Researcher: The target is small ribosomal subunit protein uS8, from the Microgenomates group.

Target sequence: MSVNDHLSDLLSRITNATLRRKEEVTAPFTKLTMAVGEVLVREKYIQSVDQKNDGKSRKLVLRLRYVDGNPSITGLGRVSKPGVRIYVRSGRIPLVLGGKGLVIISTSKGVMSGSQARKKRLGGEVICKVW

Starting minibinder sequence: SPEELLEQYKTVVEHYEMVIESDFGGIPELVKQLYDLMDEAKAQGKTGKELMAEIEKLLDDYEAQQ

The predicted pose of the binder on its target:
Amino acid sequence: MSVNDHLSDLLSRITNATLRRKEEVTAPFTKLTMAVGEVLVREKYIQSVDQKNDGKSRKLVLRLRYVDGNPSITGLGRVSKPGVRIYVRSGRIPLVLGGKGLVIISTSKGVMSGSQARKKRLGGEVICKVW
Amino acid sequence: SPEELLEQYKTVVEHYEMVIESDFGGIPELVKQLYDLMDEAKAQGKTGKELMAEIEKLLDDYEAQQ
Repeated sequence: MSVNDHLSDLLSRITNATLRRKEEVTAPFTKLTMAVGEVLVREKYIQSVDQKNDGKSRKLVLRLRYVDGNPSITGLGRVSKPGVRIYVRSGRIPLVLGGKGLVIISTSKGVMSGSQARKKRLGGEVICKVW
Repeated sequence: SPEELLEQYKTVVEHYEMVIESDFGGIPELVKQLYDLMDEAKAQGKTGKELMAEIEKLLDDYEAQQ
């Protein structure tokens, strides 16, 4: 994983933080990482996402969500990778765990959940999956 | 490189396993054909993009047959 793949870095930081039961995660800010964080908030996988400027760079701050001591995020994974990007029509947007999880997709109308993209009849790049 | 191609195949196949499971009921014949296409891609040195195109054709043909 290169430093130019800030999304994969974010996903790894979230995974490590949930294993350690941390309350929050910091990660480098990009428009994509912020947009992914916003989808995770909307879908109730994390409590909040904010940005902060620590004098040198912009950072994301994600507050993780736990229910009865268990992280709301069970898992995360990249789908589209630099070596091969996964673009789909709206009719090929997959479900995760029969609908219990979701994919996050980058469309012409923004980054959104796979279910929202299907509803809007939008295809795009399948960024990651969460469950 | 061979390592880069194998990573591309893994990425593509993992995605289409999700598609077959969610939209095709996980039908064993389609899953087998998915892996057969991957094995052919490995043998022929196809790119992940070429593999994707063949898998899309497989799924489109299956849907057309109902």

Modeller: Every structure and effect on binding here is computed rather than measured.

Researcher: The first round is His15Pro, in the binder's first helix, where histidine rests against target Val79, Ile86 and Pro94. Is it likely to make the binder stickier?

Modeller: No, likely far less sticky, with no reliable placement on the target. Proline lacks a backbone amide hydrogen and probably disrupts the helix.

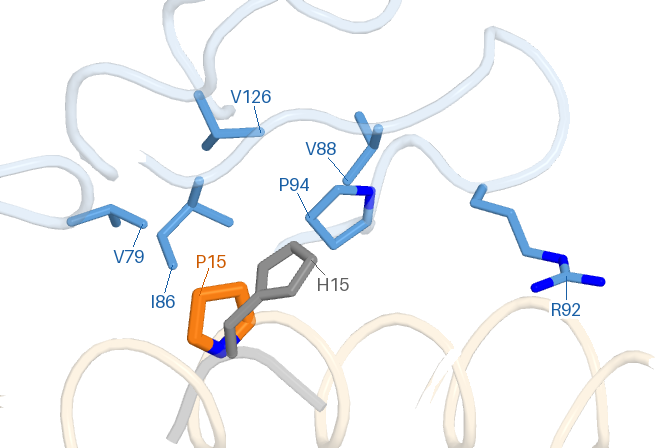
His15Pro near target Val79, Ile86 and Pro94, with the old side chain gray, the new orange and target residues blue. Here and below, any dashes link polar atoms that lie close in one sampled model; the description keeps to bonds found in a majority of the models.

Researcher: Glu7Ile comes with Asp23Ala, also in helix 1. Glu7 forms a salt bridge with target Lys81; Asp23 grazes target Gly91 and Ile93. Would binding be weaker or stronger?

Modeller: Much weaker, most likely, and the binding geometry becomes uncertain. Isoleucine cannot pair with lysine's charge, though either change could be responsible.

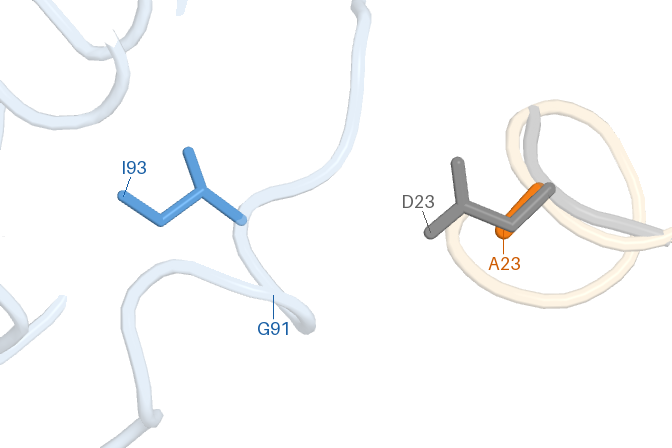
Asp23Ala overlaid on the earlier pose, near target Gly91 and Ile93.

Researcher: Next are Asp23Val, Gly26Asn, Met52Gln and Glu54Ile. Asp23 makes only that glancing contact, and Met52, in helix 3, brushes target Val84, Arg85 and Ile86. Loop residue Gly26 and helix 3's Glu54 have no lasting target contact. Does this variant hold on more tightly?

Modeller: Seemingly yes, by a large predicted margin, so it becomes the incumbent, the design later changes build on. Val23 leans on target Arg92, and Gln52 hydrogen-bonds to the backbone of target Arg85. Asn26 and Ile54 make no stable contact, and binder Val12 leaves target Val84. The new contacts plausibly help, but no single change can take credit.

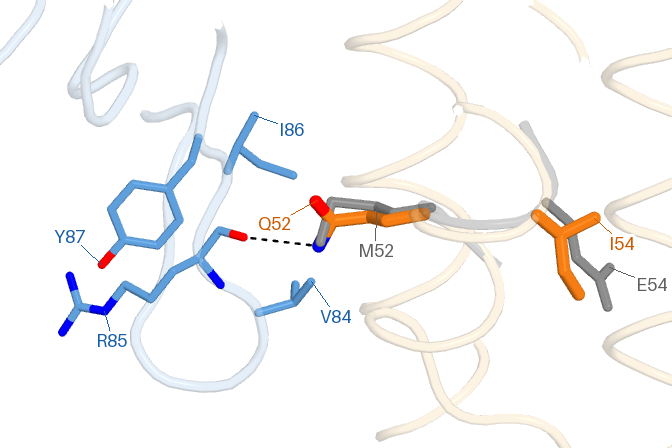
Met52Gln and Glu54Ile, with target Val84, Arg85, Ile86 and Tyr87.

Researcher: In helix 3, Glu56 forms salt bridges with target Arg89 and Arg92, and Leu59 lies against Arg92. Do Glu56Lys and Leu59Trp strengthen binding?

Modeller: No, predicted binding gets far weaker, and no dependable complex emerges. Lysine may repel the arginines, and tryptophan may crowd them.

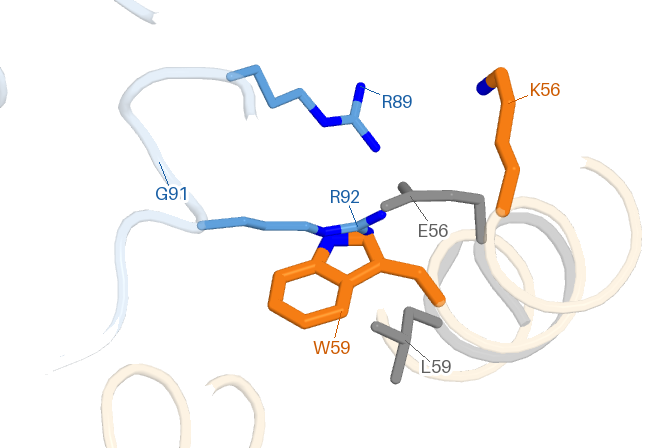
Glu56Lys and Leu59Trp overlaid on the earlier pose, near target Arg89 and Arg92.

Researcher: Helix 1's Ile20 has no consistent target contact. In which direction does Ile20Leu push binding?

Modeller: Steeply downward, in the prediction. Leucine makes no consistent contact either, so the interface doesn't explain it.

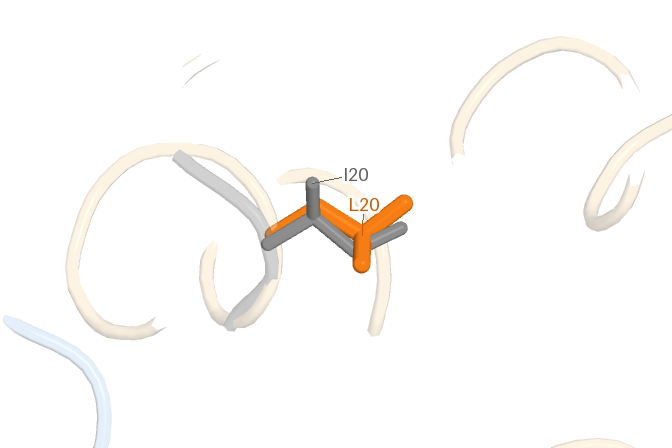
Ile20Leu, with no target residue close enough to draw.

Researcher: Ile27, in a binder loop, also lacks a steady target partner. Up, down or flat for Ile27Ser?

Modeller: Predicted binding goes up, making this the incumbent. Ser27 finds no partner either, but binder Ser22 now nestles against target Pro94. The polar loop residue might help indirectly, by letting helix 1 settle differently.

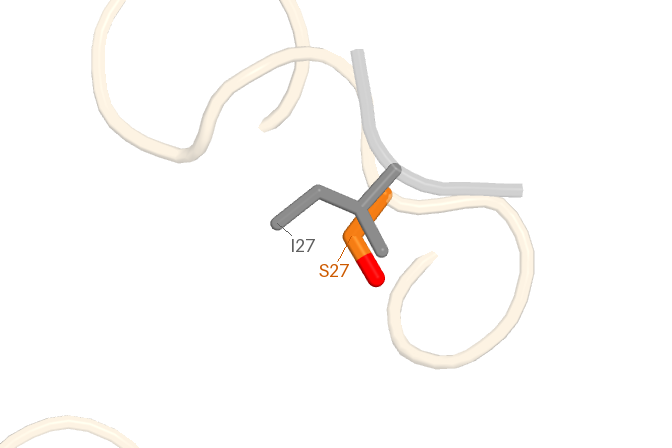
Ile27Ser, with no target residue close enough to draw.

Researcher: Is Leu59Ile, at the leucine resting on target Arg92, likely to make the binder stickier?

Modeller: No, likely less sticky. Isoleucine still meets Arg92, but binder Val23 loses it. Branching next to the backbone may alter the fit around that arginine.

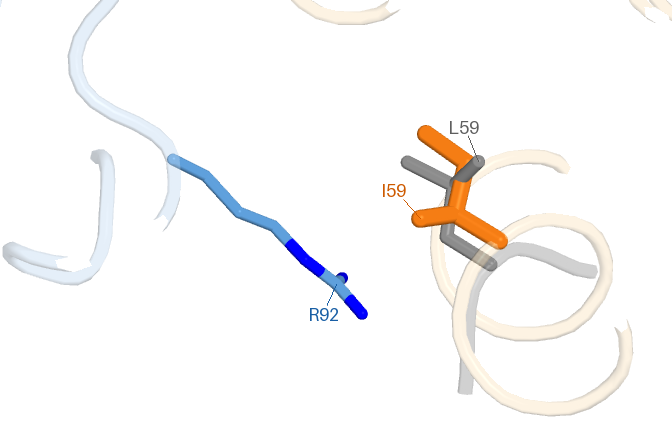
Leu59Ile beside target Arg92.

Researcher: Binder Gln52 bonds to the target's Arg85 backbone and touches Ile86, while Glu56 pairs with Arg89 and Arg92. Would Gln52Trp with Glu56Trp bind weaker or stronger?

Modeller: Far weaker, most likely. Trp52 only skims Arg85, while Trp56 lies across target Tyr87, Val88 and Arg89. Binder His15 gains target Val79, Val88 and Val126, and binder Met18 loses target Lys129. The added packing apparently cannot replace the hydrogen bond and salt bridges.

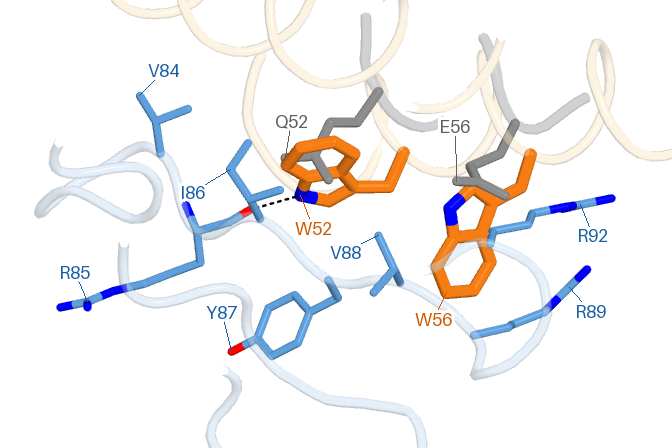
Gln52Trp and Glu56Trp, with target Arg85, Tyr87, Val88, Arg89 and Arg92.

Researcher: Helix 1's Gln8 touches target Gly83 and Val84, hydrogen-bonding to the Gly83 backbone. Helix 3's Glu63 pairs with target Arg92. With Gln8Asn and Glu63Ala, does the binder hold on more tightly?

Modeller: Seemingly not; its modelled grip loosens greatly and its position is unresolved. Asparagine may be too short for the hydrogen bond, and alanine removes the charge, but their effects can't be separated.

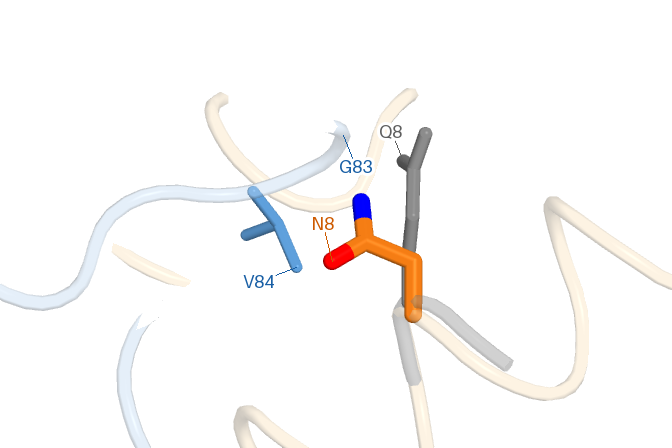
Gln8Asn overlaid on the earlier pose, near target Gly83 and Val84.

Researcher: Binder Glu7 pairs with target Lys81, and helix 3's Gly48 lightly touches target Val84. Do Glu7Ser and Gly48Leu strengthen binding?

Modeller: No, computed binding gets much weaker, without a trustworthy pose. Losing Glu7's charge is again a suspect, though leucine might also need more room than glycine leaves.

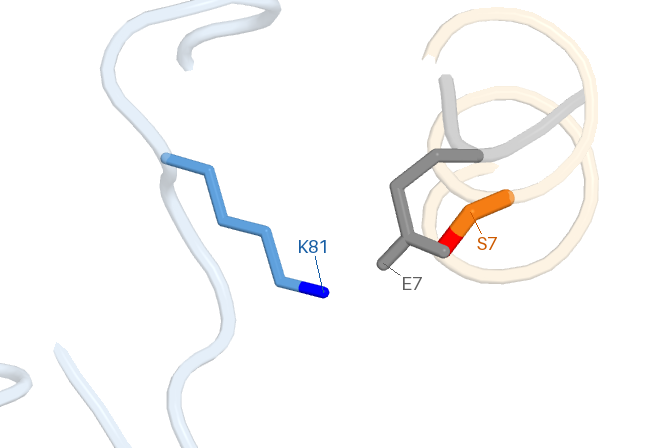
Glu7Ser overlaid on the earlier pose, near target Lys81.

Researcher: In which direction does Glu63Asp, shortening that partner of target Arg92, push binding?

Modeller: Sharply downward, as modelled. Asp63 keeps the charge but has no stable target contact, which suggests that reach matters too.

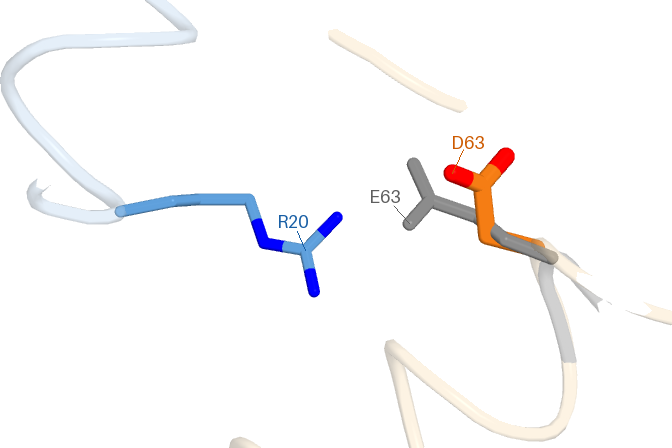
Glu63Asp with target Arg20, the old binder overlaid on the new pose.

Researcher: And Glu63Leu, at the same salt bridge: up, down or flat?

Modeller: Far down in the prediction, with no convincing docked arrangement. Leucine offers bulk without charge, so this position seems to need both glutamate's length and its carboxylate.

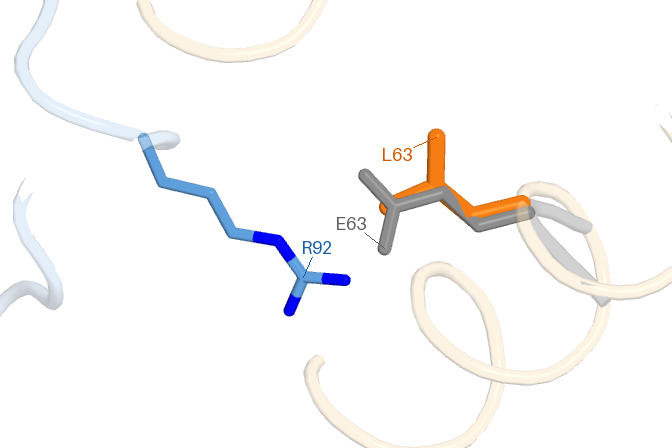
Glu63Leu overlaid on the earlier pose, near target Arg92.

Researcher: Helix 1's Val19 sits against target Arg92 and Pro94. Is Val19Arg likely to make the binder stickier?

Modeller: No, likely much less sticky, and its placement is unreliable. A long, positive side chain probably fits poorly in a small nonpolar spot beside another arginine.

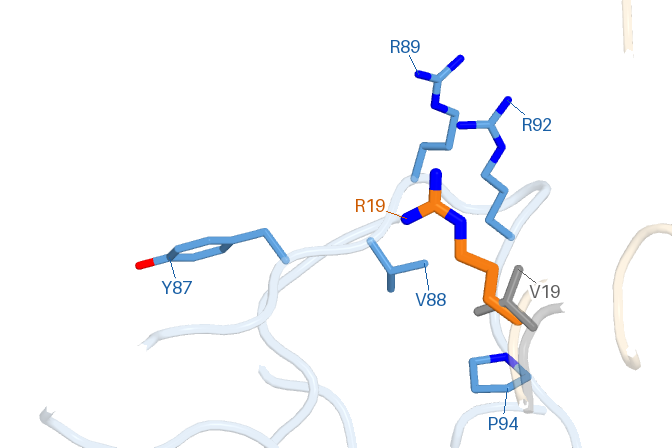
Val19Arg overlaid on the earlier pose, near target Arg89, Arg92 and Pro94.

Researcher: His15Phe comes with Ile20Leu. His15 now touches target Ile86 and Pro94, while Ile20 has no steady partner. Weaker than the incumbent, or stronger?

Modeller: Stronger, most likely, and both changes carry forward. Phe15 covers target Val79, Ile86, Val88, Pro94 and Val126, while Leu20 still lacks a partner. Binder Glu56 adds packing against target Arg92 as Val19 loses it. Since Ile20Leu alone fared badly, the phenyl ring on this hydrophobic patch is the likelier cause, though His15Phe is untested alone.

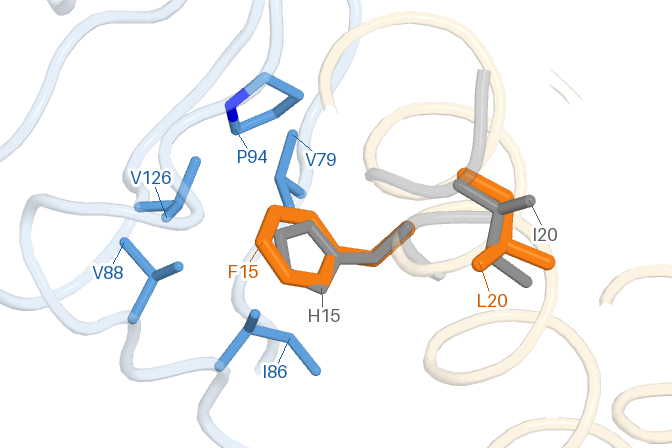
His15Phe and Ile20Leu, with target Val79, Ile86, Val88, Pro94 and Val126.

Researcher: Helix 1's Met18 contacts target Pro94 and Lys129, and Glu63 still pairs with target Arg92. Do Met18Arg and Glu63Arg tighten the hold?

Modeller: Seemingly not; the predicted grip is far looser. Arg18 keeps only Pro94, Arg63 hardly reaches Arg92, and binder Gln52 slips off target Ile86. Both changes put positive charge near positive target residues, so repulsion is plausible.

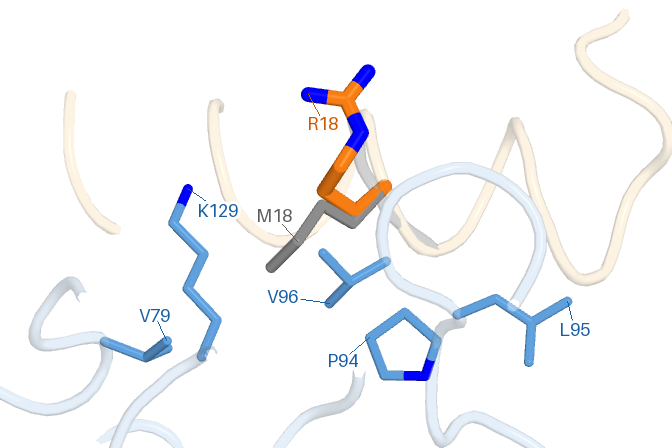
Met18Arg near target Pro94 and Lys129.

Researcher: Does Phe15Met, replacing the ring on that hydrophobic patch, strengthen binding?

Modeller: No, modelled binding gets weaker. Methionine keeps target Val79, Ile86 and Pro94 but misses Val88 and Val126. Binder Gln52 also leaves Ile86 and moves its backbone hydrogen bond from target Arg85 to Tyr87. A flexible chain seems to fill the patch less well than a broad ring.

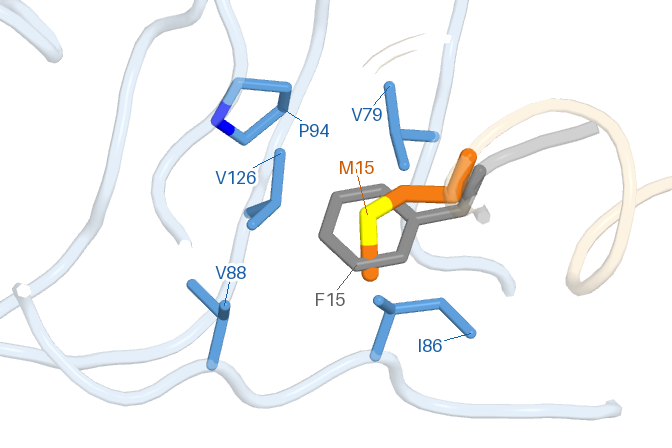
Phe15Met with target Val79, Ile86, Val88, Pro94 and Val126.

Researcher: Binder Val23 and Leu59 both rest on target Arg92. In which direction do Val23Glu and Leu59Thr push binding?

Modeller: Downward, by prediction. Glu23 forms salt bridges with target Arg92 and Arg118, and Thr59 still touches Arg92. However, binder Ser22, Gln52 and Glu56 lose packing against target Leu95, Ile86 and Arg92, respectively. The new charge pairs may not make up for the poorer fit.

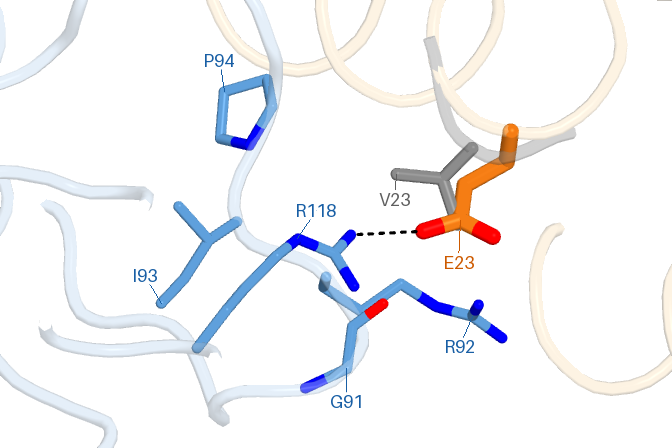
Val23Glu near target Arg92 and Arg118.

Researcher: Now Met18Phe, Phe24Glu, Gln52Phe and Asp60Glu. Met18 touches target Pro94 and Lys129, and loop residue Phe24 grazes target Arg92. Gln52 holds the target's Arg85 backbone and Ile86, while helix 3's Asp60 pairs with Arg89 and Arg92. Up, down or flat?

Modeller: Far down, as computed, with no credible pose. Phenylalanine cannot make Gln52's hydrogen bond, but any of these changes could contribute.

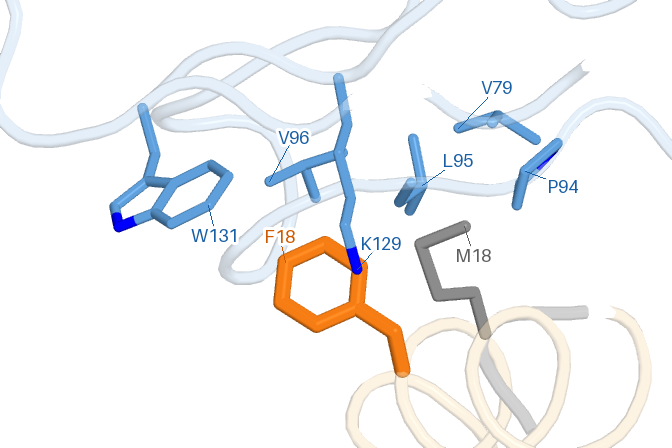
Met18Phe overlaid on the earlier pose, near target Pro94, Lys129 and Trp131.

Researcher: Helix 1's Ser22 touches target Pro94 and Leu95 and hydrogen-bonds to the Leu95 backbone. Gln52 has its Arg85 bond and Ile86 contact. Are Ser22Glu and Gln52Met likely to make the binder stickier?

Modeller: No, likely less sticky. Glu22 keeps its packing but bonds to the backbone of target Gly98 instead. Met52 retains only Ile86, and binder Met18 loses target Lys129. Giving up the original hydrogen bonds may be the cost.

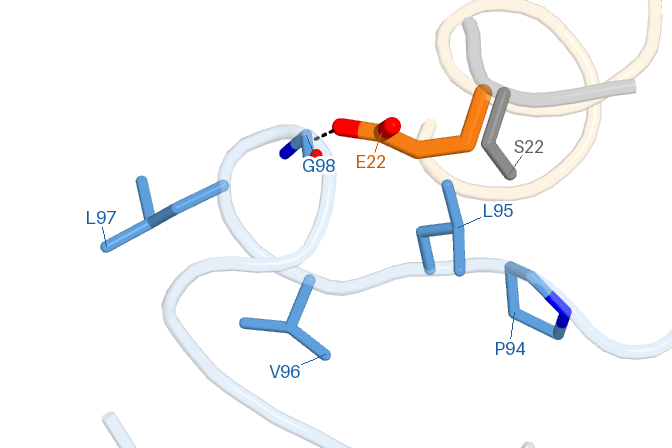
Ser22Glu near target Pro94, Leu95 and Gly98.

Researcher: Which design comes out best, and what does this target want?

Modeller: The best carries His15Phe, Ile20Leu, Asp23Val, Gly26Asn, Ile27Ser, Met52Gln and Glu54Ile. It is predicted to bind far better than the start, with a confidently modelled interface.

Final sequence: SPEELLEQYKTVVEFYEMVLESVFGNSPELVKQLYDLMDEAKAQGKTGKELQAIIEKLLDDYEAQQ

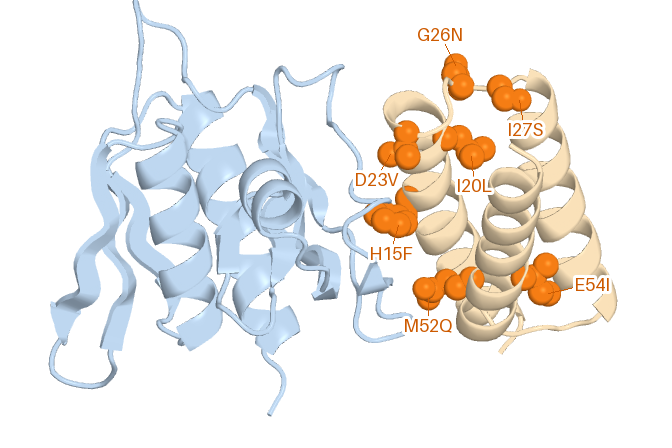
The final complex, with the target pale blue, the binder pale orange and changed side chains as orange spheres.

Modeller: The predictions favor phenylalanine at binder position 15, covering the target's hydrophobic patch around Ile86 and Pro94, flanked by binder Thr11, Met18 and Val19. Around target Arg89 and Arg92 they favor acidic Glu56, Asp60 and especially Glu63, with nonpolar Val23 and Leu59 against Arg92.

Binder Glu7 pairs with target Lys81, while Gln8, Ser22 and Gln52 hydrogen-bond to the target backbone, although these are only ever changed alongside other residues. Away from the interface, serine is preferred to isoleucine at binder position 27.

The predictions argue against proline at position 15, positive charges facing the target's arginines and lysine, and trading polar anchors for bulky aromatics. Even conservative changes such as Glu63Asp and Leu59Ile weaken predicted binding, so length and shape appear to matter alongside chemistry.